Editing an antibody Fv against an HMA domain-containing protein

The target is an HMA domain-containing protein from Pseudomonadota.

Target sequence: MQTLTLSIDGMTCMGCVSNITRVLTALPGVSQADVSKETASATLTFDETQQNAASFKQAIEDAGFDVRD

Starting Fv, numbered sequentially along each chain: VH: QVQLVESGGGVVQPGRSLRLSCASSGFTVSDSEMHWVRQPPGKGLEWVAFIRRFSGSKYYSDSVKGRFTISRDNSKNTVYLQMNSLRAEDTALYYCARSEQYYGGNLAIKYWGQGTLVTVSS VL: EIVLTQSPSSLSASVQDRVTITCRASQVIDSRLAWFQQKPGKAPKLLIYAASSLQSGVPSRFRGSGSGTDFTLTISSLQPEDFATYYCQQNYKNTWTFGGGTKVDIK

In silico complex, binder last:
Amino acid sequence: MQTLTLSIDGMTCMGCVSNITRVLTALPGVSQADVSKETASATLTFDETQQNAASFKQAIEDAGFDVRD
Amino acid sequence: QVQLVESGGGVVQPGRSLRLSCASSGFTVSDSEMHWVRQPPGKGLEWVAFIRRFSGSKYYSDSVKGRFTISRDNSKNTVYLQMNSLRAEDTALYYCARSEQYYGGNLAIKYWGQGTLVTVSS
Amino acid sequence: EIVLTQSPSSLSASVQDRVTITCRASQVIDSRLAWFQQKPGKAPKLLIYAASSLQSGVPSRFRGSGSGTDFTLTISSLQPEDFATYYCQQNYKNTWTFGGGTKVDIK
């Protein structure tokens, strides 16, 4: 299990937080996704043999939000 | 004020390549979702490709995957479309466009250039 | 690829008529749909985003509705400047497609 924090641009409401949480927790190997509008970030706890940062970025971008470096 | 100016269109034979440029001003291309959209003469709009802001993730229509490449040069504030293995059906007016981010992760194309014409004929 | 089917492909109408254009998606796209107006020789102009949200500066006679797969653009009282071609466009999960267009002509 690893932990990764991603910076997310464009989260303006709690509906955005719920949507991002839903799409991240639906990914295989993700045990937890803590999404915060206040810090503009998501912190993931996941199985690194099943998932990686690129797939999380893809899921966030598919939902219409952007990942900052 | 936002400006998008396309260039690089012309007449080419099938199988050849062209590179289109979109010189942009009034905004930073790396902070924007940038698109190419084409319109064959007398026909409807067809989305071609876009590049996401920040990450630079690239997406293509099925009709151009493997042949076209979108890219950007942030130092020149310019977006490119490299078009390889051109076919007659690629003949169109090519627009550069910029989408805007709206509430709830919604995107919509808001700004358009005037287009550059690409004609592919033998 | 997500296909958008617009109906009708063309129509004739008089000034002050109510005009309705439909757009059907080949799969659920939630509300990830925009409507554009295009006049000959001009770039498209955004009218509606997110299925029903009116773009700034667009007259209130334009209305978007629908969600999921079935969407409608309504012009409540057609004006002389509204004779144009209209396109729907979806942007679900970083995919983008346009509908085939609907030409609105003067009767």

All structures, and all verdicts on whether binding rises, falls or holds, are computed rather than measured.

1. Problem: Would skipping heavy-chain glycine 105 to proline mean missing a better binder? Solution: No, predicted binding is about the same. In CDR-H3, glycine only grazes target Ala63, Gly64 and Phe65, whereas proline rests against Gly64 and Phe65, and the neighboring Gly104 backbone gains a hydrogen bond to target Thr12. The closer fit brings no clear benefit, so the starting design remains the incumbent, the best so far.

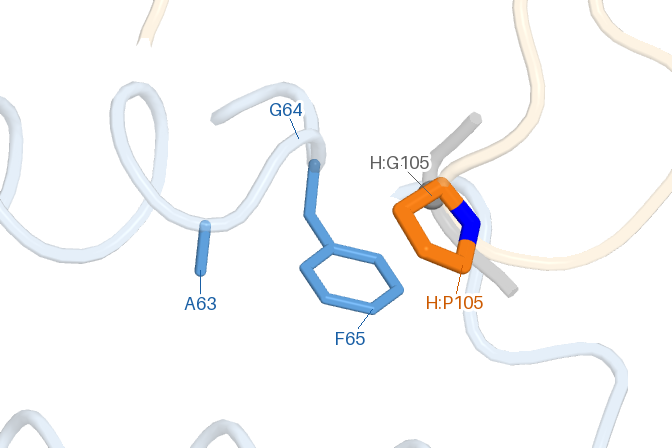
Heavy-chain glycine 105 to proline beside target Ala63, Gly64 and Phe65, with the old residue gray, the new orange and the target blue. Here and below, any dashes link polar atoms that lie close in one sampled model; the description keeps to bonds found in a majority of the models.

2. Problem: Does a mutant with heavy-chain serine 55 to tyrosine and serine 57 to histidine, plus light-chain asparagine 94 to arginine, retain less affinity than the incumbent? Solution: Yes, predicted affinity falls. The CDR-H2 serines hydrogen-bond to target Glu61, and Asn94 in CDR-L3 bonds to that residue's backbone and to target Asp62. Larger side chains may crowd this helical patch, but the mutant cannot be placed reliably.

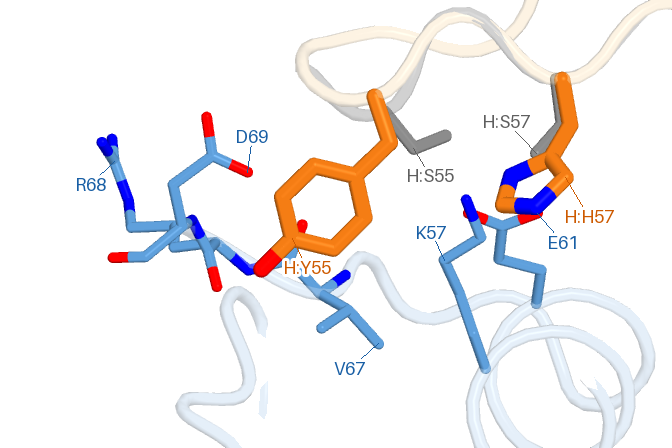
Heavy-chain serine 55 to tyrosine and serine 57 to histidine, overlaid on the incumbent's pose near target Lys57 and Glu61.

3. Problem: What does heavy-chain arginine 53 to tyrosine do to binding? Solution: It weakens predicted binding. Arg53 in CDR-H2 forms salt bridges with target Asp9 and Asp66. Neutral tyrosine cannot supply that charge pairing, a likely cause, though the mutant's pose is uncertain.

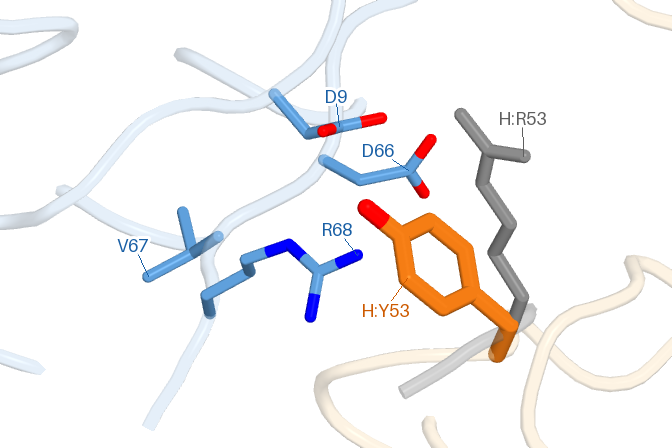
Heavy-chain arginine 53 to tyrosine, overlaid on the incumbent's pose near target Asp9 and Asp66.

4. Problem: Does binding survive heavy-chain glutamine 101 to leucine and asparagine 106 to glutamine, with light-chain serine 31 to asparagine, intact? Solution: No, it is predicted to weaken. Of these residues, only Gln101 in CDR-H3 makes steady contact, hydrogen-bonding to target Asp66 and the Gly64 backbone. Leucine's side chain cannot do this, but that edit is not isolated and no dependable pose emerges.

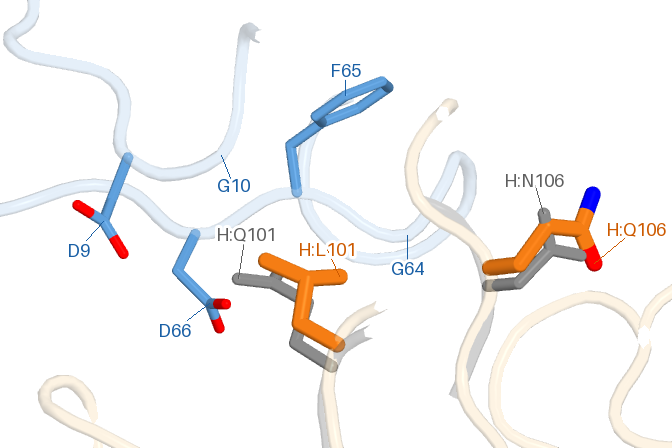
Heavy-chain glutamine 101 to leucine and asparagine 106 to glutamine, with target Gly64 and Asp66.

5. Problem: Tighter or looser after heavy-chain phenylalanine 54 to glycine, serine 57 to glycine and glycine 104 to glutamate? Solution: Looser, by prediction. Phe54 lies against target Asp9, Asp66 and Arg68, Ser57 bonds to target Glu61, and Gly104 skims target Thr12, Cys16 and Phe65. Stripping side chains from CDR-H2 or adding charged bulk to CDR-H3 could each hurt; the mutant's placement is unresolved.

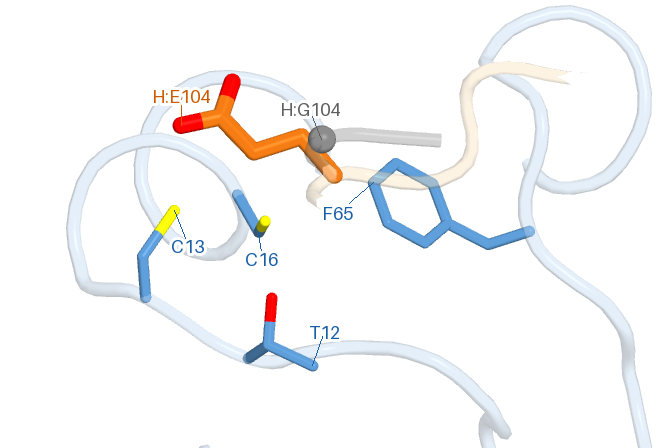
Heavy-chain glycine 104 to glutamate, overlaid on the incumbent's pose near target Thr12, Cys16 and Phe65.

6. Problem: Would omitting heavy-chain lysine 110 to glutamate forfeit a better binder? Solution: No, modelled binding is about equal. Neither side chain at this CDR-H3 position steadily touches the target, which probably explains why charge reversal is tolerated.

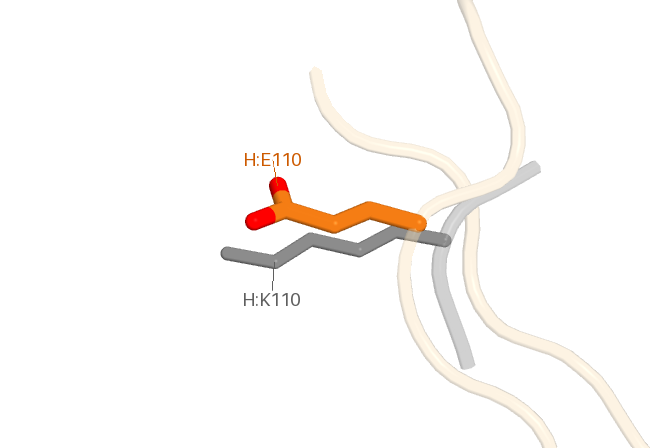
Heavy-chain lysine 110 to glutamate, with no target residue near enough to draw.

7. Problem: Does heavy-chain tyrosine 103 to tryptophan leave less affinity than the incumbent has? Solution: No, computed affinity is similar. Tyr103 in CDR-H3 leans on target Cys13, while tryptophan finds no lasting contact, suggesting that this packing contributes little here.

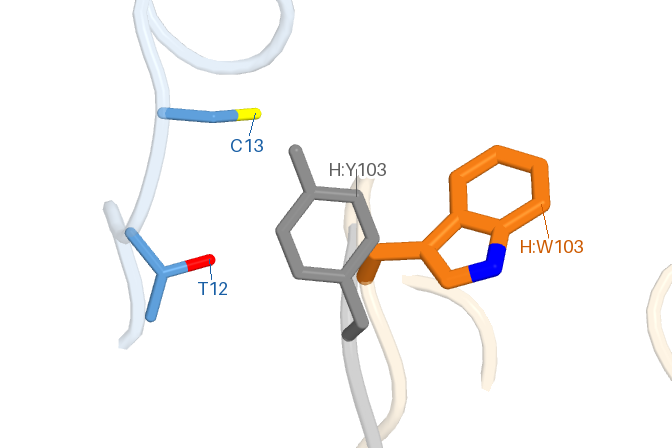
Heavy-chain tyrosine 103 to tryptophan, with target Thr12 and Cys13.

8. Problem: What do heavy-chain glutamate 33 to histidine and serine 57 to lysine, with light-chain arginine 32 to tyrosine, do to binding? Solution: Nothing notable is predicted. In CDR-H1, His33 replaces a like-charge encounter with target Asp66 by a hydrogen bond. Position 57, however, switches from target Glu61 to Gln58, and heavy-chain Tyr59 also loses its bond to Glu61. Light-chain Tyr32 keeps arginine's bond to the target Ala63 backbone. Gains and losses may cancel.

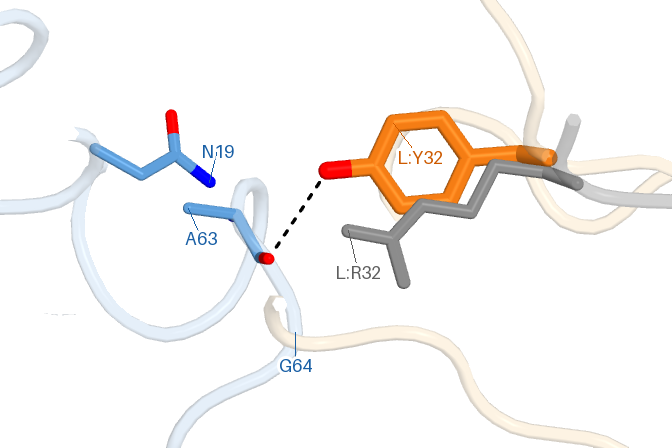
Light-chain arginine 32 to tyrosine, with target Asn19, Ala63 and Gly64.

9. Problem: Does binding stay intact after heavy-chain arginine 52 to leucine and tyrosine 59 to asparagine, plus light-chain arginine 32 to isoleucine? Solution: No, modelled binding declines. Arg52 in CDR-H2 reaches across target Glu61, bonds to the Phe65 backbone and pairs with Asp66. Tyr59 bonds to target Gln58 and Glu61, and Arg32 to target Ala63. The shorter, uncharged replacements probably cannot sustain this network, though no trustworthy pose confirms it.

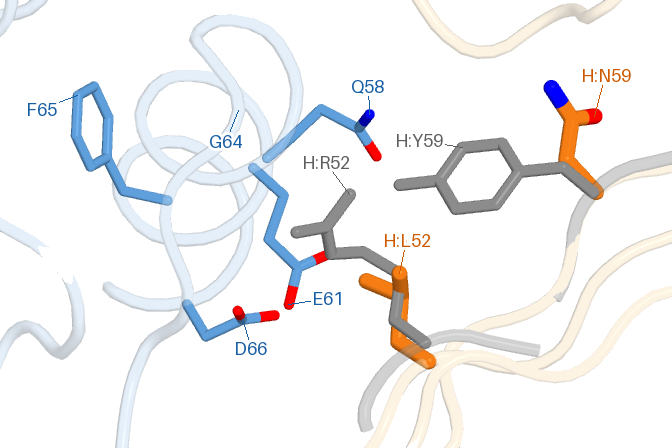
Heavy-chain arginine 52 to leucine and tyrosine 59 to asparagine, overlaid on the incumbent's pose near target Gln58, Glu61 and Asp66.

10. Problem: Tighter or looser after heavy-chain arginine 52 to tyrosine, serine 55 to glycine and glutamine 101 to phenylalanine? Solution: Far looser, as predicted. The original side chains make polar contacts with target Glu61, Gly64, Phe65 and Asp66. Aromatic rings and a glycine seem poor substitutes beside these carboxylates and backbone groups, but the mutant's pose is unsettled and no single edit can be blamed.

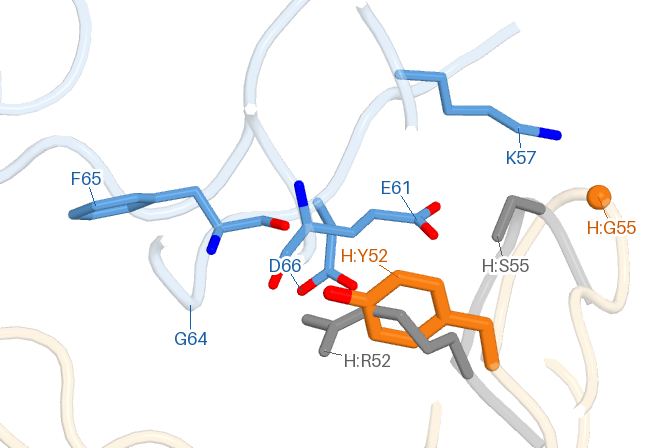
Heavy-chain arginine 52 to tyrosine and serine 55 to glycine, overlaid on the incumbent's pose near target Glu61 and Asp66.

11. Problem: Would dropping heavy-chain glycine 105 to glutamate mean missing a better binder? Solution: No, predicted binding declines. The mutant has no reliable placement. Since proline is tolerated here, the surface at target Ala63, Gly64 and Phe65 may accept compact, neutral residues more readily than a long acidic one.

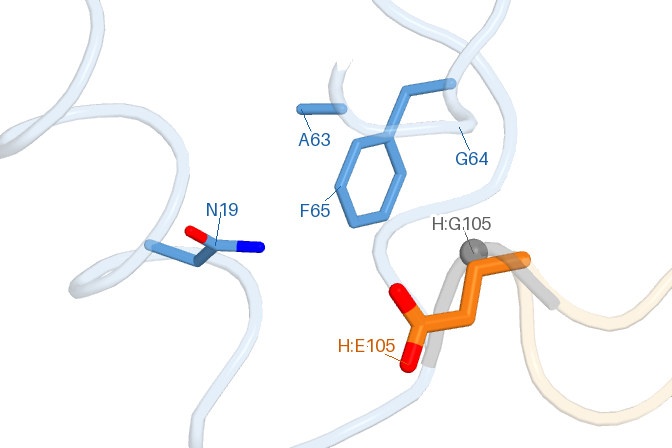
Heavy-chain glycine 105 to glutamate, with target Ala63, Gly64 and Phe65.

12. Problem: Does a mutant with heavy-chain glutamate 33 to tyrosine, glycine 105 to proline and lysine 110 to glutamate retain less affinity? Solution: No, it is predicted to hold far more, and becomes the incumbent with all three edits. Where Glu33 sets a negative charge near target Asp66, Tyr33 hydrogen-bonds and nestles against it. Pro105 again meets target Gly64 and Phe65, and Glu110 makes no steady contact. Heavy-chain Arg52 takes over from Gln101 in bonding to the target Gly64 backbone, while Arg53 loses target Asp9 and Tyr59 loses target Gln58. Because the other edits are neutral singly, Tyr33 is the likeliest contributor, but it is untested alone and the combination may matter.

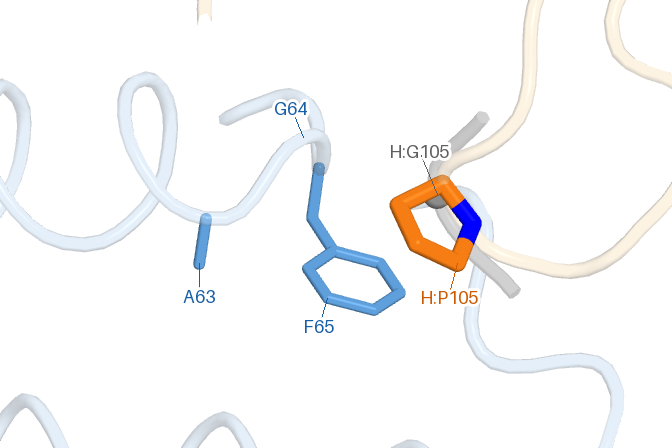
Heavy-chain glycine 105 to proline, with target Ala63, Gly64 and Phe65.

13. Problem: What does light-chain arginine 32 to tyrosine do by itself? Solution: Predicted binding holds steady, and the incumbent stays. This time the CDR-L1 hydrogen bond to the target Ala63 backbone disappears without replacement, so it appears dispensable.

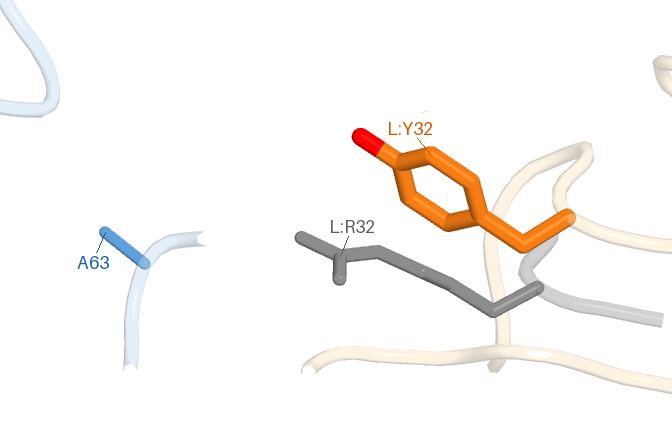
Light-chain arginine 32 to tyrosine, with target Ala63.

14. Problem: Does binding survive light-chain tryptophan 96 to phenylalanine intact? Solution: Yes, and it is predicted to improve, so the edit joins the incumbent. Neither the larger ring nor the smaller steadily touches the target from this CDR-L3 position, leaving the gain unexplained by contacts.

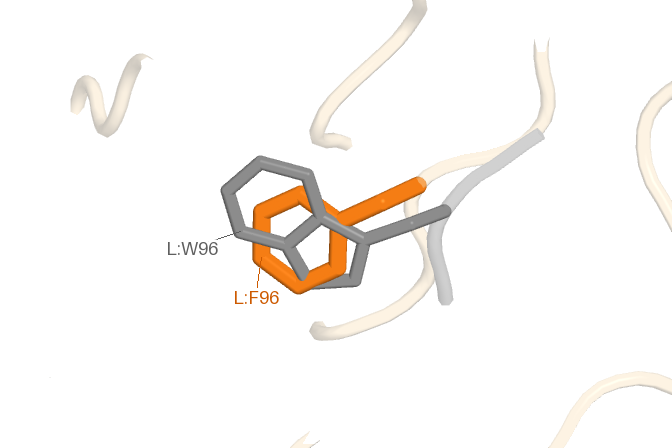
Light-chain tryptophan 96 to phenylalanine, with no target residue near enough to draw.

15. Problem: Tighter or looser after heavy-chain arginine 53 to tyrosine, phenylalanine 54 to tyrosine and proline 105 to leucine? Solution: Much looser in the model. Tyr53 hydrogen-bonds to target Asp9 but gives up the Asp66 salt bridge. Ring 54 shifts from target Asp9 toward Val67 and bonds to the Asp69 backbone. Leu105 trades target Gly64 for Cys16, while heavy-chain Tyr103 and Gly104 release target Cys13 and Thr12. Lost charge, as in mutant 3, and a disturbed CDR-H3 plausibly outweigh the new contacts.

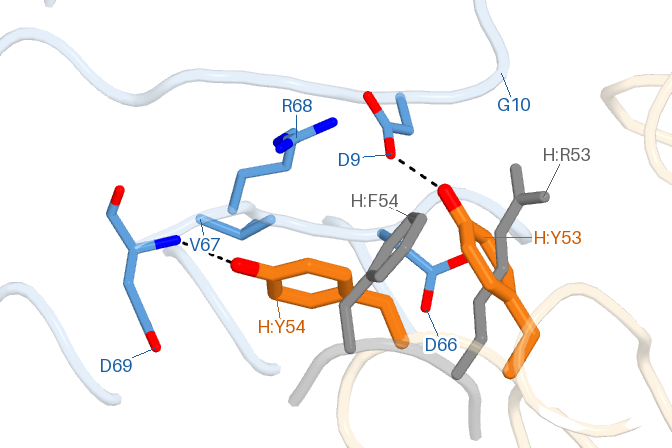
Heavy-chain phenylalanine 54 to tyrosine and arginine 53 to tyrosine, with target Asp9, Asp66 and Asp69.

16. Problem: Would leaving out light-chain asparagine 91 to glutamine mean missing a better binder? Solution: Yes, predicted binding improves, and this mutant becomes the incumbent. Neither CDR-L3 amide makes steady target contact, but heavy-chain Gln101 regains its bond to the target Gly64 backbone and Tyr103 settles against target Thr12, while light-chain Arg32 loses its bond to target Ala63. The longer side chain may act indirectly by repositioning CDR-H3.

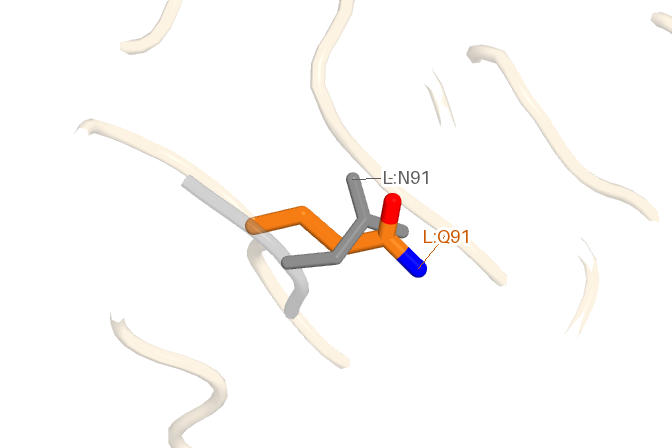
Light-chain asparagine 91 to glutamine, with no target residue near enough to draw.

17. Problem: Does a mutant with heavy-chain tyrosine 33 to valine and tyrosine 59 to glutamine, plus light-chain arginine 32 to isoleucine, retain less affinity? Solution: Yes, far less by prediction. Tyr33 bonds to target Asp66 and Tyr59 to target Glu61, while Arg32 merely brushes target Asp62 and Ala63. Losing the tyrosines' reach and hydroxyls is a plausible cause, though the edits come together and the pose is uncertain.

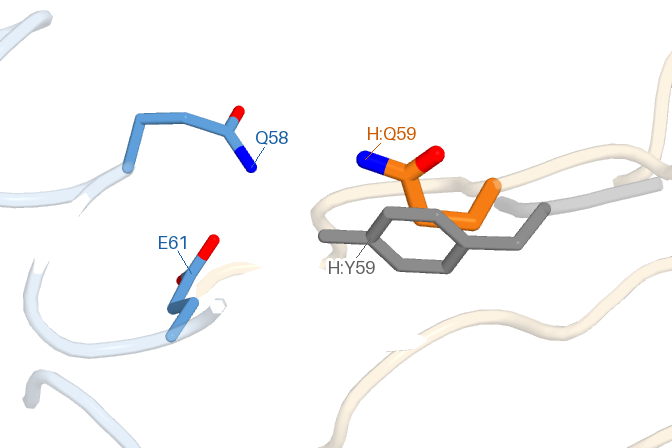
Heavy-chain tyrosine 59 to glutamine, with target Gln58 and Glu61.

The best design is mutant 16, predicted to bind far better than the start, with a confidently modelled interface. It carries heavy-chain Tyr33, Pro105 and Glu110, and light-chain Gln91 and Phe96.

Final sequence: VH: QVQLVESGGGVVQPGRSLRLSCASSGFTVSDSYMHWVRQPPGKGLEWVAFIRRFSGSKYYSDSVKGRFTISRDNSKNTVYLQMNSLRAEDTALYYCARSEQYYGPNLAIEYWGQGTLVTVSS VL: EIVLTQSPSSLSASVQDRVTITCRASQVIDSRLAWFQQKPGKAPKLLIYAASSLQSGVPSRFRGSGSGTDFTLTISSLQPEDFATYYCQQQYKNTFTFGGGTKVDIK

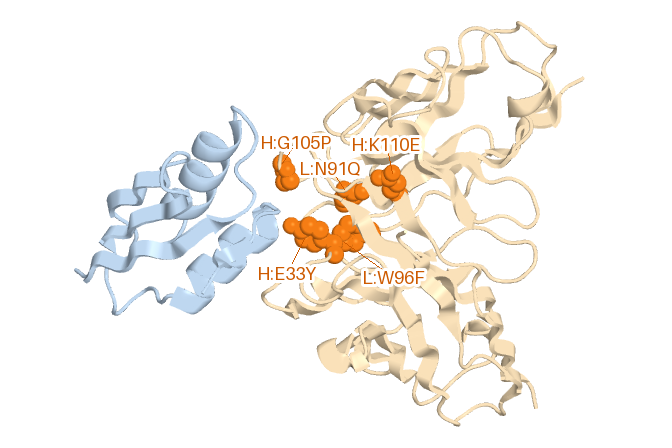
The final complex, with the target pale blue, the binder pale orange and side chains that differ from the start as orange spheres.

The predictions favor positive charge and hydrogen-bond donors around the target's acidic residues. At target Asp66 and nearby Asp9, that means heavy-chain Arg52 and Arg53, flanked by the rings of Tyr33 and Phe54. Target Glu61 suits the hydroxyls of heavy-chain Ser55, Ser57 and Tyr59, with light-chain Asn94 on its backbone. Target Gly64 and Phe65 suit a polar heavy-chain Gln101 and a compact residue at 105. Light-chain Gln91 and Phe96 help without steady target contact.

The predictions disfavor tyrosine at heavy-chain 53 and glutamate at heavy-chain 105. Less certainly, since the evidence comes from combined edits, they also argue against replacing heavy-chain Arg52, making Gln101 hydrophobic, or putting rings in place of the serines facing target Glu61.